Mutating a minibinder against an SHSP domain-containing protein

The target was an SHSP domain-containing protein from Actinomycetota.

Target sequence: MMADGFNPQEMIDRFRERAEAVKKRNLPAVGGEERRLFIEQAERDFMDFSIISDASATLENGILTLSIDLRPPDSQSGEQG

Starting binder sequence: HNNPNLTPEEREKIREIIKITEEEMEITKKLIEIVSKARWESTGEKIFYDLIELKSKLKMKLISLKIKKAYYEDML

In silico complex, binder last:
Amino acid sequence: MMADGFNPQEMIDRFRERAEAVKKRNLPAVGGEERRLFIEQAERDFMDFSIISDASATLENGILTLSIDLRPPDSQSGEQG
Amino acid sequence: HNNPNLTPEEREKIREIIKITEEEMEITKKLIEIVSKARWESTGEKIFYDLIELKSKLKMKLISLKIKKAYYEDML
């Protein structure tokens, strides 16, 4: 019953949406500094949103835990050390 | 770092894996530099965002390689 209005997976899924939205931003027409800042923000946002979108979440006793596994992809199960 | 349960052959194999991982990291770092330059020079909207995504994937690969290297270093 607790947290019926809050779903951690839905929150995580919105970060996937945010990452995709970065790719739809309008490019600045010109401007070295404006272009540089735009690029820096787009790169940072895309990476941050993408990392969070791959999280696993637990909500226990009011504590939300997000776990993001950055280890190399496992090509065979059970080969993790 | 001296794991007494490793044979000399196993230890040498682990060192080879570490060396290959380091070489992959150096290649990945060079690719990140190339993509960063190409993206700065890009004026096409689709190519621009394809390069942003590629750079993000390369950065994630570099993080994963660093973790792999540490894992094998801890085995020694």
């Amino acid at each position: 019953m607790m947290a019926d209005g809050f779903n951690p997976q839905e929150m995580i899924d919105r970060f996937r949406e945010r990452a995709e939205a970065v790719k739809k931003r309008n490019l600045p027409a010109v401007g070295g500094e404006e272009r540089r800042l735009f690029i820096e923000q787009a790169e940072r946002d895309f990476m941050d949103f993408s990392i969070i979108s791959d999280a696993s979440a637990t909500l226990e006793n009011g504590i939300l835990t997000l776990s993001i596994d950055l280890r190399p992809p496992d090509s065979q199960s059970g080969e993790q050390g | 770092h001296n794991n007494p349960n490793l044979t000399p052959e196993e230890r040498e194999k682990i060192r080879e894996i570490i060396k290959i991982t380091e070489e992959e990291m150096e290649i990945t770092k060079k690719l990140i530099e190339i993509v960063s330059k190409a993206r700065w020079e890009s004026t096409g909207e689709k190519i621009f965002y394809d390069l942003i995504e590629l750079k993000s994937k390369l950065k994630m690969k570099l993080i994963s390689l660093k973790i792999k290297k540490a894992y094998y270093e801890d085995m020694l």

All structures here, and all gains, losses and ties in binding, were computed rather than measured.

The first round put threonine in place of the binder's Ser56, which lay in the second helix against the target's Phe46. Predicted binding rose, and this variant became the reference, the design to build on and compare against. Thr56 reached the target's Met47 as well as Phe46, so its extra methyl group probably suited this hydrophobic patch. Elsewhere, binder Trp40 picked up target Gly32, and binder Met60 let go of Met47.

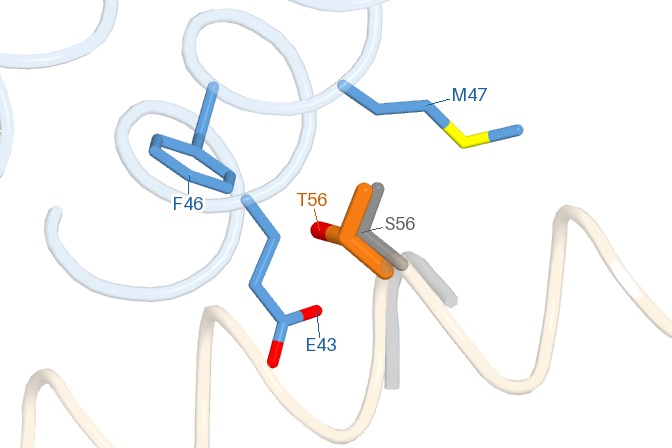
Threonine in place of Ser56 near target Glu43, Phe46 and Met47, with the old side chain gray, the new one orange and target residues blue. These views use one predicted model apiece and draw its polar contacts as dashes; the discussion ignores those that don't recur across predictions.

A helical turn along, glutamine went in place of the binder's Met60, which rested on target Ile51. The mutation impaired modelled binding and was dropped. Gln60 only grazed the target's Met47, Ser50 and Ile51, presumably because a polar amide is a poor partner for a largely greasy surface.

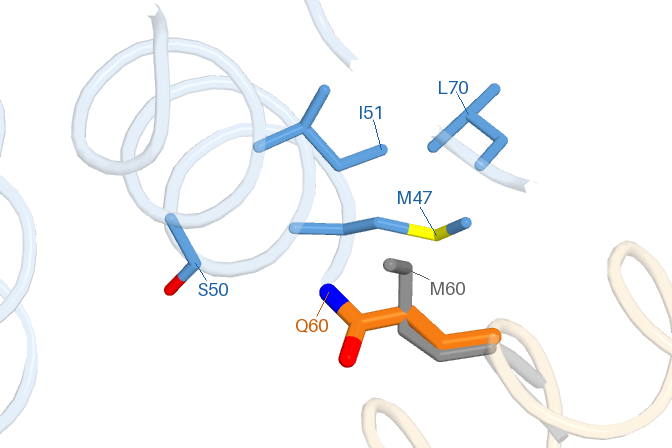
Glutamine in place of Met60, with target Met47, Ser50, Ile51 and Leu70.

Next came glutamate in place of Tyr49, a second-helix residue that packed against the target's Val22, Lys23 and Leu27 and hydrogen-bonded to the backbone of Arg25. This variant was expected to bind more weakly than the reference and was set aside. Glu49 kept Lys23 and formed a salt bridge with target Lys24, but lost the other contacts, and binder Trp40, Glu45 and Phe48 each lost one too. A new charge pair apparently could not replace the ring.

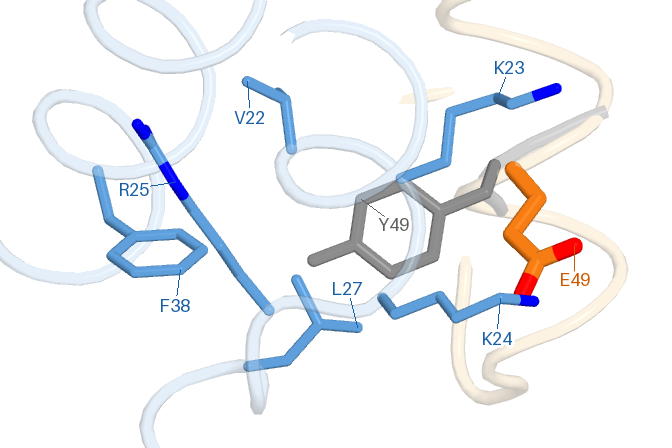
Glutamate in place of Tyr49, with target Val22, Lys23, Lys24, Arg25 and Leu27.

The fourth round placed methionine in place of the binder's Glu53, which made a salt bridge with target Lys23 and leaned on Phe46. Relative to the reference, this strongly disfavored the predicted complex, so glutamate stayed. No reliable binding arrangement emerged to inspect, but losing the charge that paired with Lys23 was a plausible cause.

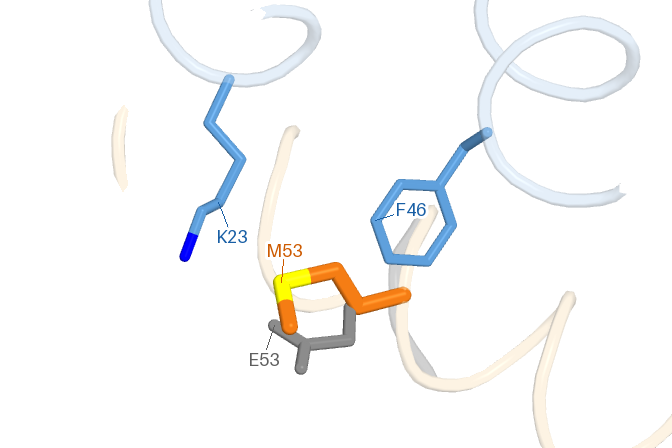
Methionine in place of Glu53, with target Lys23 and Phe46.

Glutamate was then tried in place of the binder's neighboring Ile52, which packed against target Glu43 and Phe46. Modelled binding fell sharply, and the mutation was discarded. The binder could not be placed with confidence. Most likely, a carboxylate was costly to bury here, especially beside the acidic Glu43.

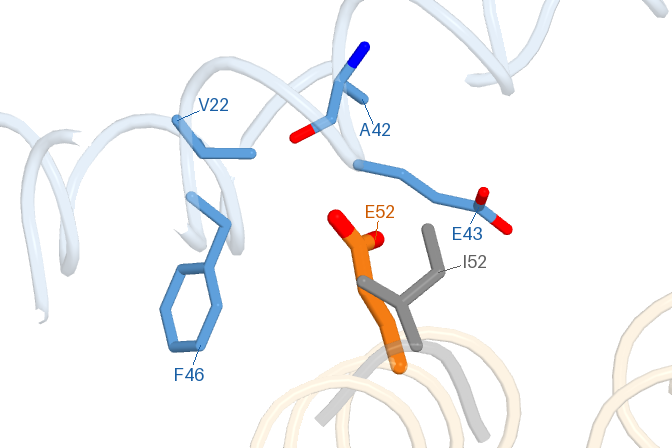
Glutamate in place of Ile52, with target Val22, Ala42, Glu43 and Phe46.

The sixth round put tryptophan in place of Glu53, the binder's partner for target Lys23 and Phe46. It severely impaired predicted binding and was not kept. Again the complex was too uncertain to read. Since both a flexible and an aromatic hydrophobe had fared badly, the missing charge was the simplest shared explanation.

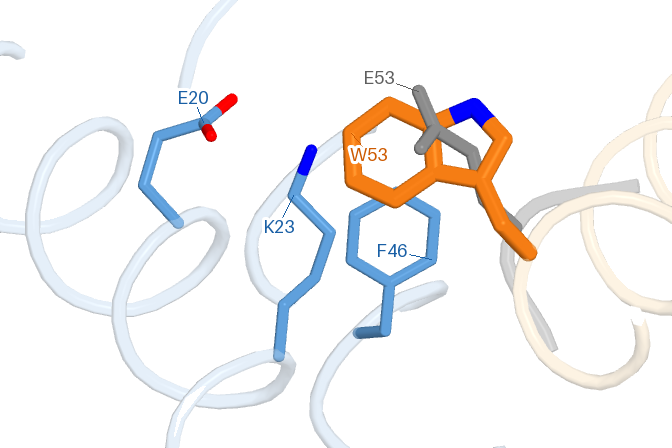
Tryptophan in place of Glu53, with target Glu20, Lys23 and Phe46.

In the loop between the binder's helices, alanine went in place of Ser42, which had a backbone hydrogen bond with target Arg35. The variant was expected to bind more tightly and became the reference. Ala42 kept that bond, while binder Glu45 gained one to the backbone of target Leu27 and binder Tyr49 lost touch with Leu27. The loop may have settled differently, but these contacts did not clearly explain the gain.

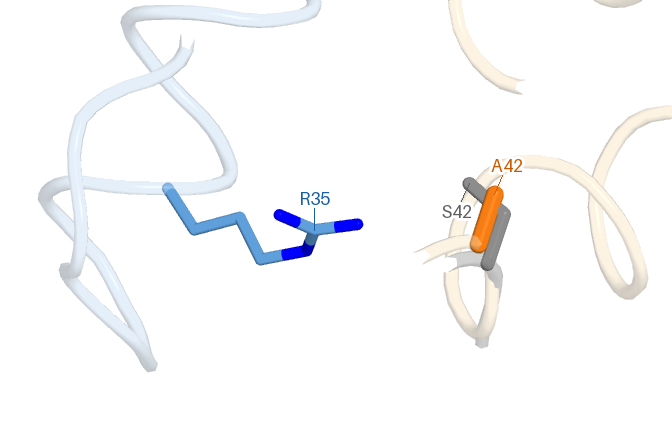
Alanine in place of Ser42, with target Arg35.

Then came alanine in place of Glu45, which packed on target Leu27 from the start of the second helix and made that new hydrogen bond. Computed complex formation seemed unaffected, and the reference stood. Ala45 hardly reached Leu27, suggesting that neither interaction was worth much.

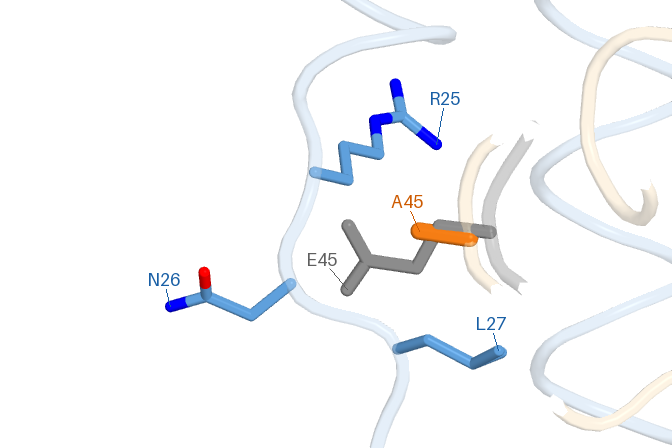
Alanine in place of Glu45, with target Arg25, Asn26 and Leu27.

The ninth round tried isoleucine in place of Arg39 in the binder's first helix. The arginine packed against the target's Ile39 and Glu43, formed a salt bridge with Glu43, and had a backbone hydrogen bond with Arg35. Predicted binding rose, and the mutation was carried forward. The isoleucine gave up Glu43 but kept the backbone bond and the packing on the target's Ile39. A compact hydrophobe perhaps suited that neighbor better than a long, charged chain did.

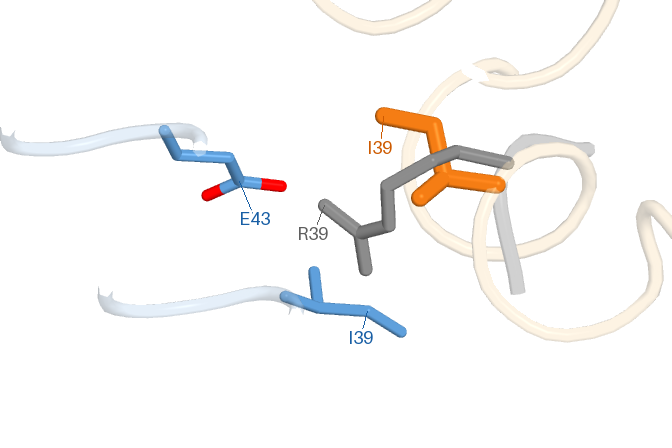
Isoleucine in place of Arg39, with target Ile39 and Glu43.

Far along the second helix, alanine went in place of Ser64, which hydrogen-bonded to the backbone of target Leu70 and touched Pro72. This did not move modelled binding, so serine stayed. Ala64 kept only the Pro72 contact; the hydrogen bond had probably offered little over one to water.

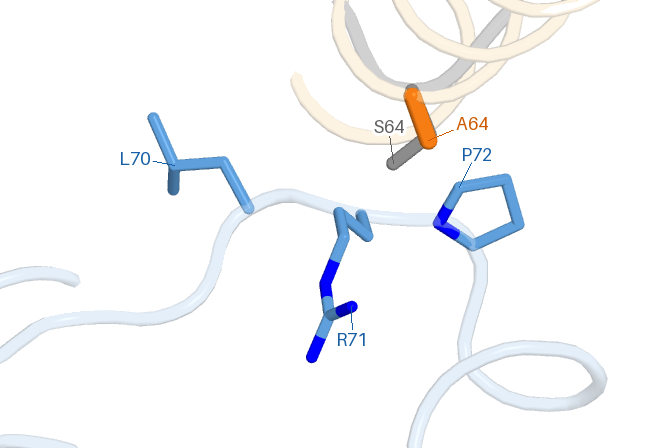
Alanine in place of Ser64, with target Leu70, Arg71 and Pro72.

Valine in place of Gly44 altered a binder loop residue that just brushed target Leu27. The variant was expected to bind about as tightly as the reference and was not adopted. Val44 likewise only skimmed Leu27, so its added bulk seemed to find nothing to grip.

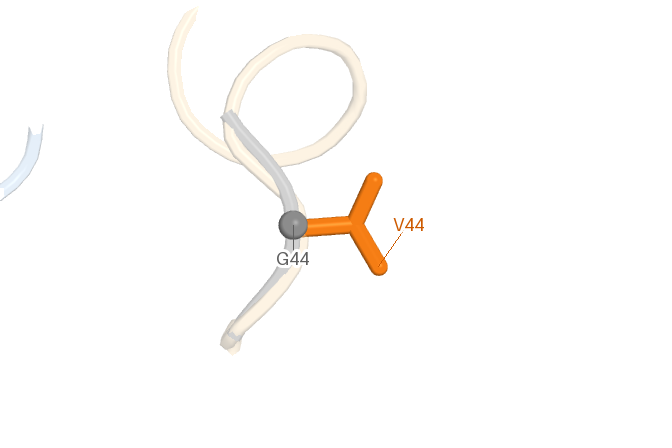
Valine in place of Gly44, with no target residue close enough to draw.

The twelfth round put methionine in place of the binder's Glu45, with its packing and hydrogen bond to target Leu27. Predicted complex formation was essentially unchanged, and glutamate remained. Met45 lost the bond but packed on target Lys24 and Leu27, and binder Tyr49 regained Leu27. Taken with the alanine result, this pointed to a tolerant position.

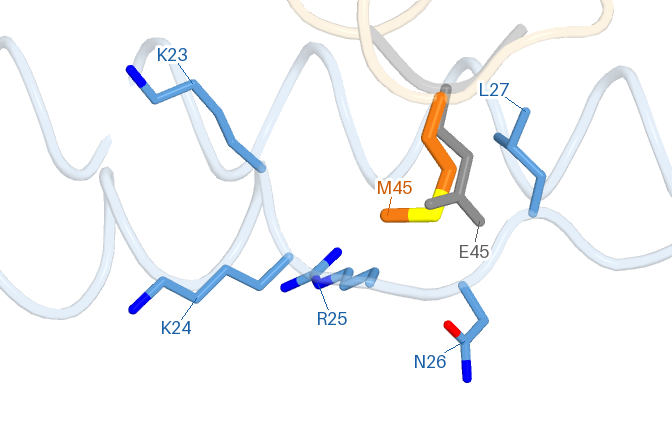
Methionine in place of Glu45, with target Lys24, Arg25, Asn26 and Leu27.

Tyrosine was tried in place of Trp40, which lay in the binder's first helix against target Gly32, Arg35, Arg36 and Ile39, with a backbone hydrogen bond to Arg35. Modelled binding held steady, as did the reference. Tyr40 traded packing on Gly32 for a hydrogen bond to its backbone and kept the rest, apparently an even exchange.

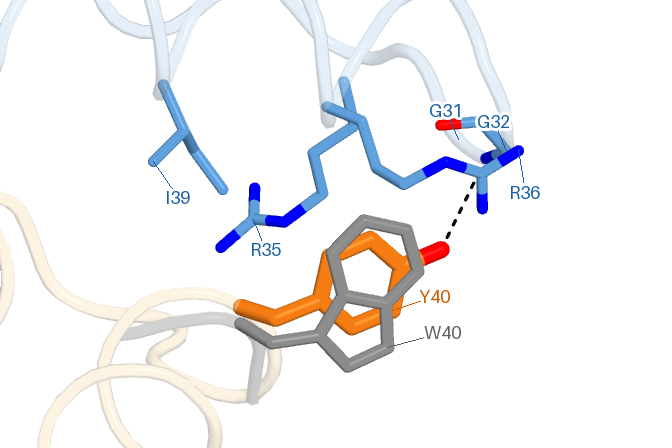
Tyrosine in place of Trp40, with target Gly32, Arg35, Arg36 and Ile39.

Next door, tryptophan went in place of the binder's Glu41, which scarcely touched target Arg35. It made no real difference to predicted binding and was left out. Trp41 came no more into contact, probably because this position faced away from the interface.

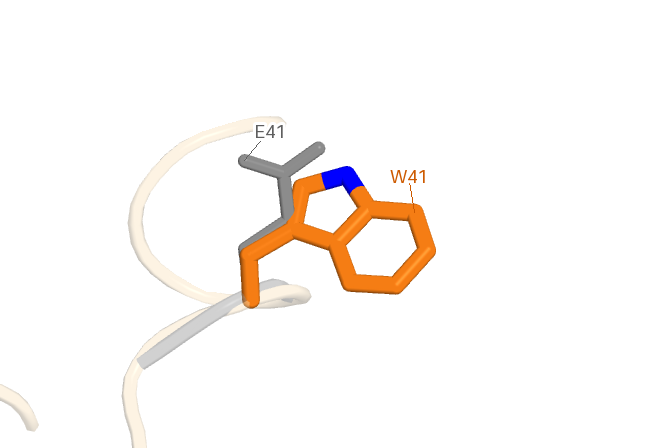
Tryptophan in place of Glu41, with no target residue close enough to draw.

Phenylalanine in place of Trp40 shrank the binder ring that spanned target Gly32, Arg35, Arg36 and Ile39. The variant was expected to bind about as well as the reference, which kept its tryptophan. Phe40 lost Gly32 and Arg36 but retained the backbone bond and the packing on Arg35 and Ile39. Those contacts, common to all three aromatics, seemed sufficient.

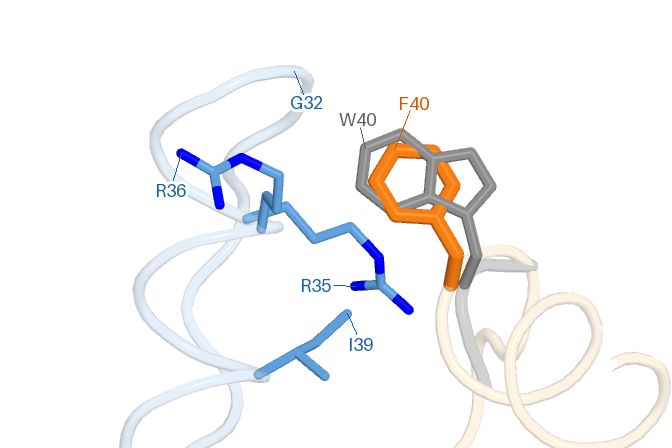
Phenylalanine in place of Trp40, with target Gly32, Arg35, Arg36 and Ile39.

The sixteenth round put isoleucine in place of Lys55, which packed on target Glu43 from the second helix and formed a salt bridge with it. Computed complex formation was about the same, so lysine stayed. Ile55 still packed on Glu43, and binder Lys59 took over the salt bridge, which may have masked any loss.

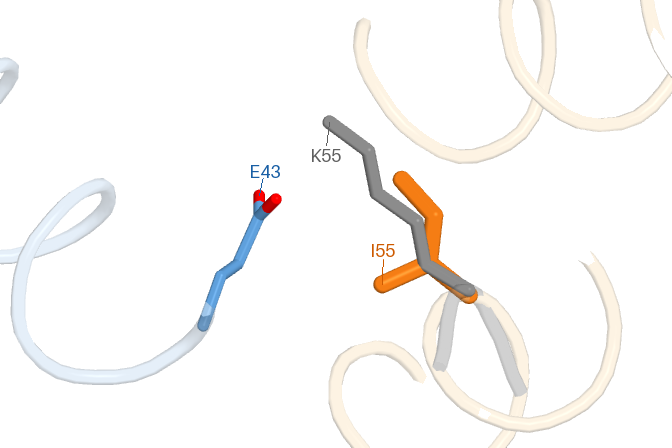
Isoleucine in place of Lys55, with target Glu43.

Leucine was then tried in place of the binder's Glu41, at the fringe of target Arg35. Predicted binding stayed level, and the mutation was passed over. Like the tryptophan, Leu41 only grazed Arg35 and seemed to have nothing to pack against.

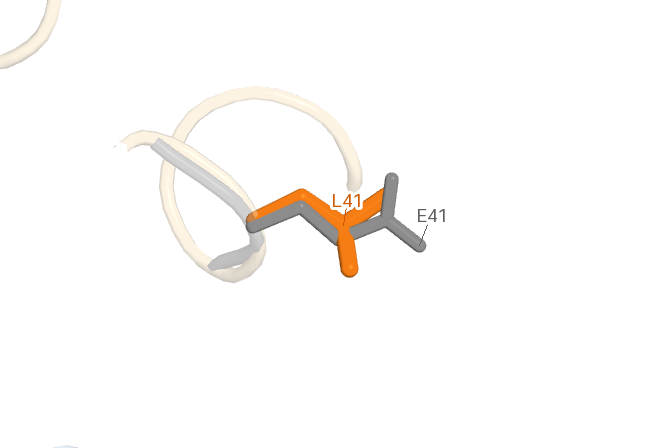
Leucine in place of Glu41, with no target residue close enough to draw.

Glutamine went in place of the binder's Tyr49, which by now packed on target Val22, Lys23 and Arg25 and still hydrogen-bonded to the Arg25 backbone. It greatly impaired modelled binding and was rejected. Gln49 held only Lys23, through packing and a hydrogen bond to its backbone. The binder's Ile39 also lost its bond to target Arg35, and Glu45 came off target Leu27. As with glutamate, removing the ring seemed to loosen the surrounding interface.

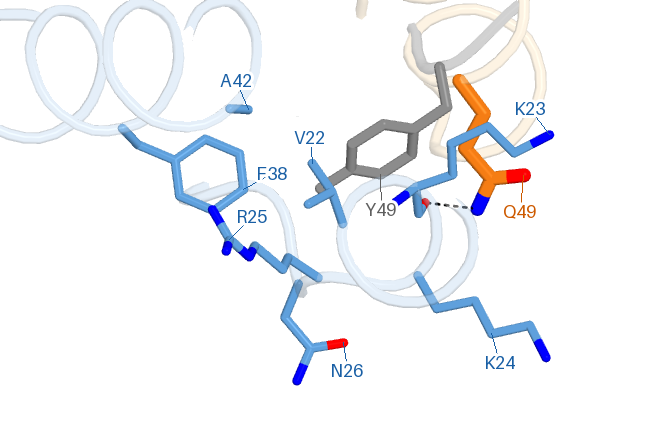
Glutamine in place of Tyr49, with target Val22, Lys23, Lys24 and Arg25.

The nineteenth round put phenylalanine in place of the binder's Glu41, still in glancing contact with target Arg35. The variant was expected to bind just as tightly as the reference and was not taken up. Phe41 barely met Arg35 either, again suggesting a position outside the working interface.

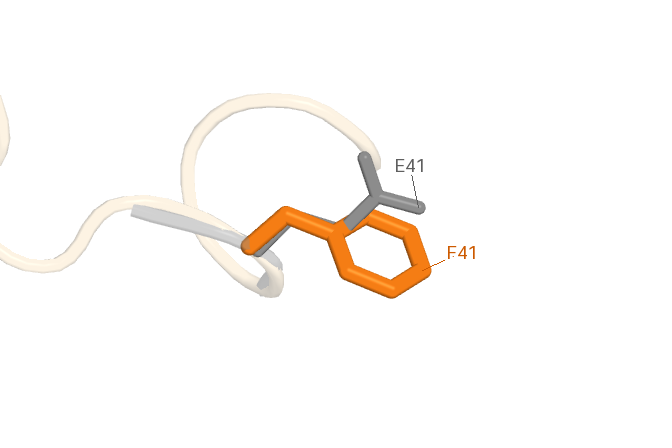
Phenylalanine in place of Glu41, with no target residue close enough to draw.

The best design overall carried threonine in place of Ser56, alanine in place of Ser42 and isoleucine in place of Arg39. It was predicted to bind far better than the starting design, with a confidently modelled interface.

Final binder sequence: HNNPNLTPEEREKIREIIKITEEEMEITKKLIEIVSKAIWEATGEKIFYDLIELKTKLKMKLISLKIKKAYYEDML

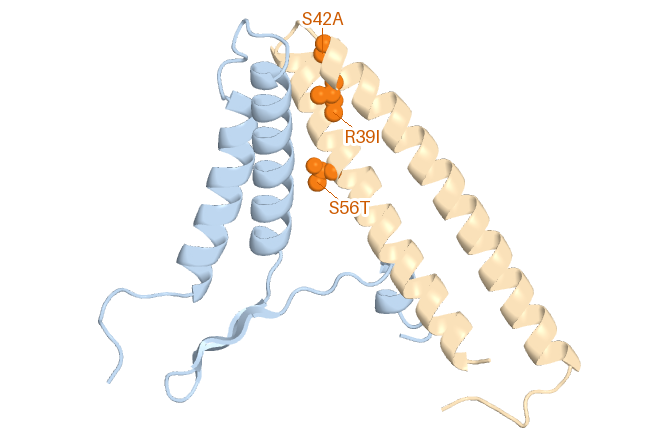
The whole final complex, with the target pale blue, the binder pale orange and the side chains that differ from the start as orange spheres.

For this target, the predictions favored a binder anchored through its second helix: tyrosine at 49 against target Val22, Lys23 and Arg25, a hydrophobic isoleucine at 52 beside Glu43, and glutamate at 53 to pair with Lys23. Threonine at 56 and methionine at 60 suited the target's Phe46, Met47 and Ile51 patch. Near the binder's loop, they favored isoleucine at 39 against the target's Ile39 and alanine at 42, and accepted any of the three aromatics tried at 40. Binder Phe48, Ile63 and Ile67 added packing but were never varied.

The predictions disfavored glutamate or glutamine in place of the ring at 49, a carboxylate at 52, hydrophobes at 53 and an amide at 60. The substitutions tried at binder positions 41, 44, 45, 55 and 64 brought no predicted benefit, so neither extra bulk at the rim nor a new salt bridge should be assumed to help.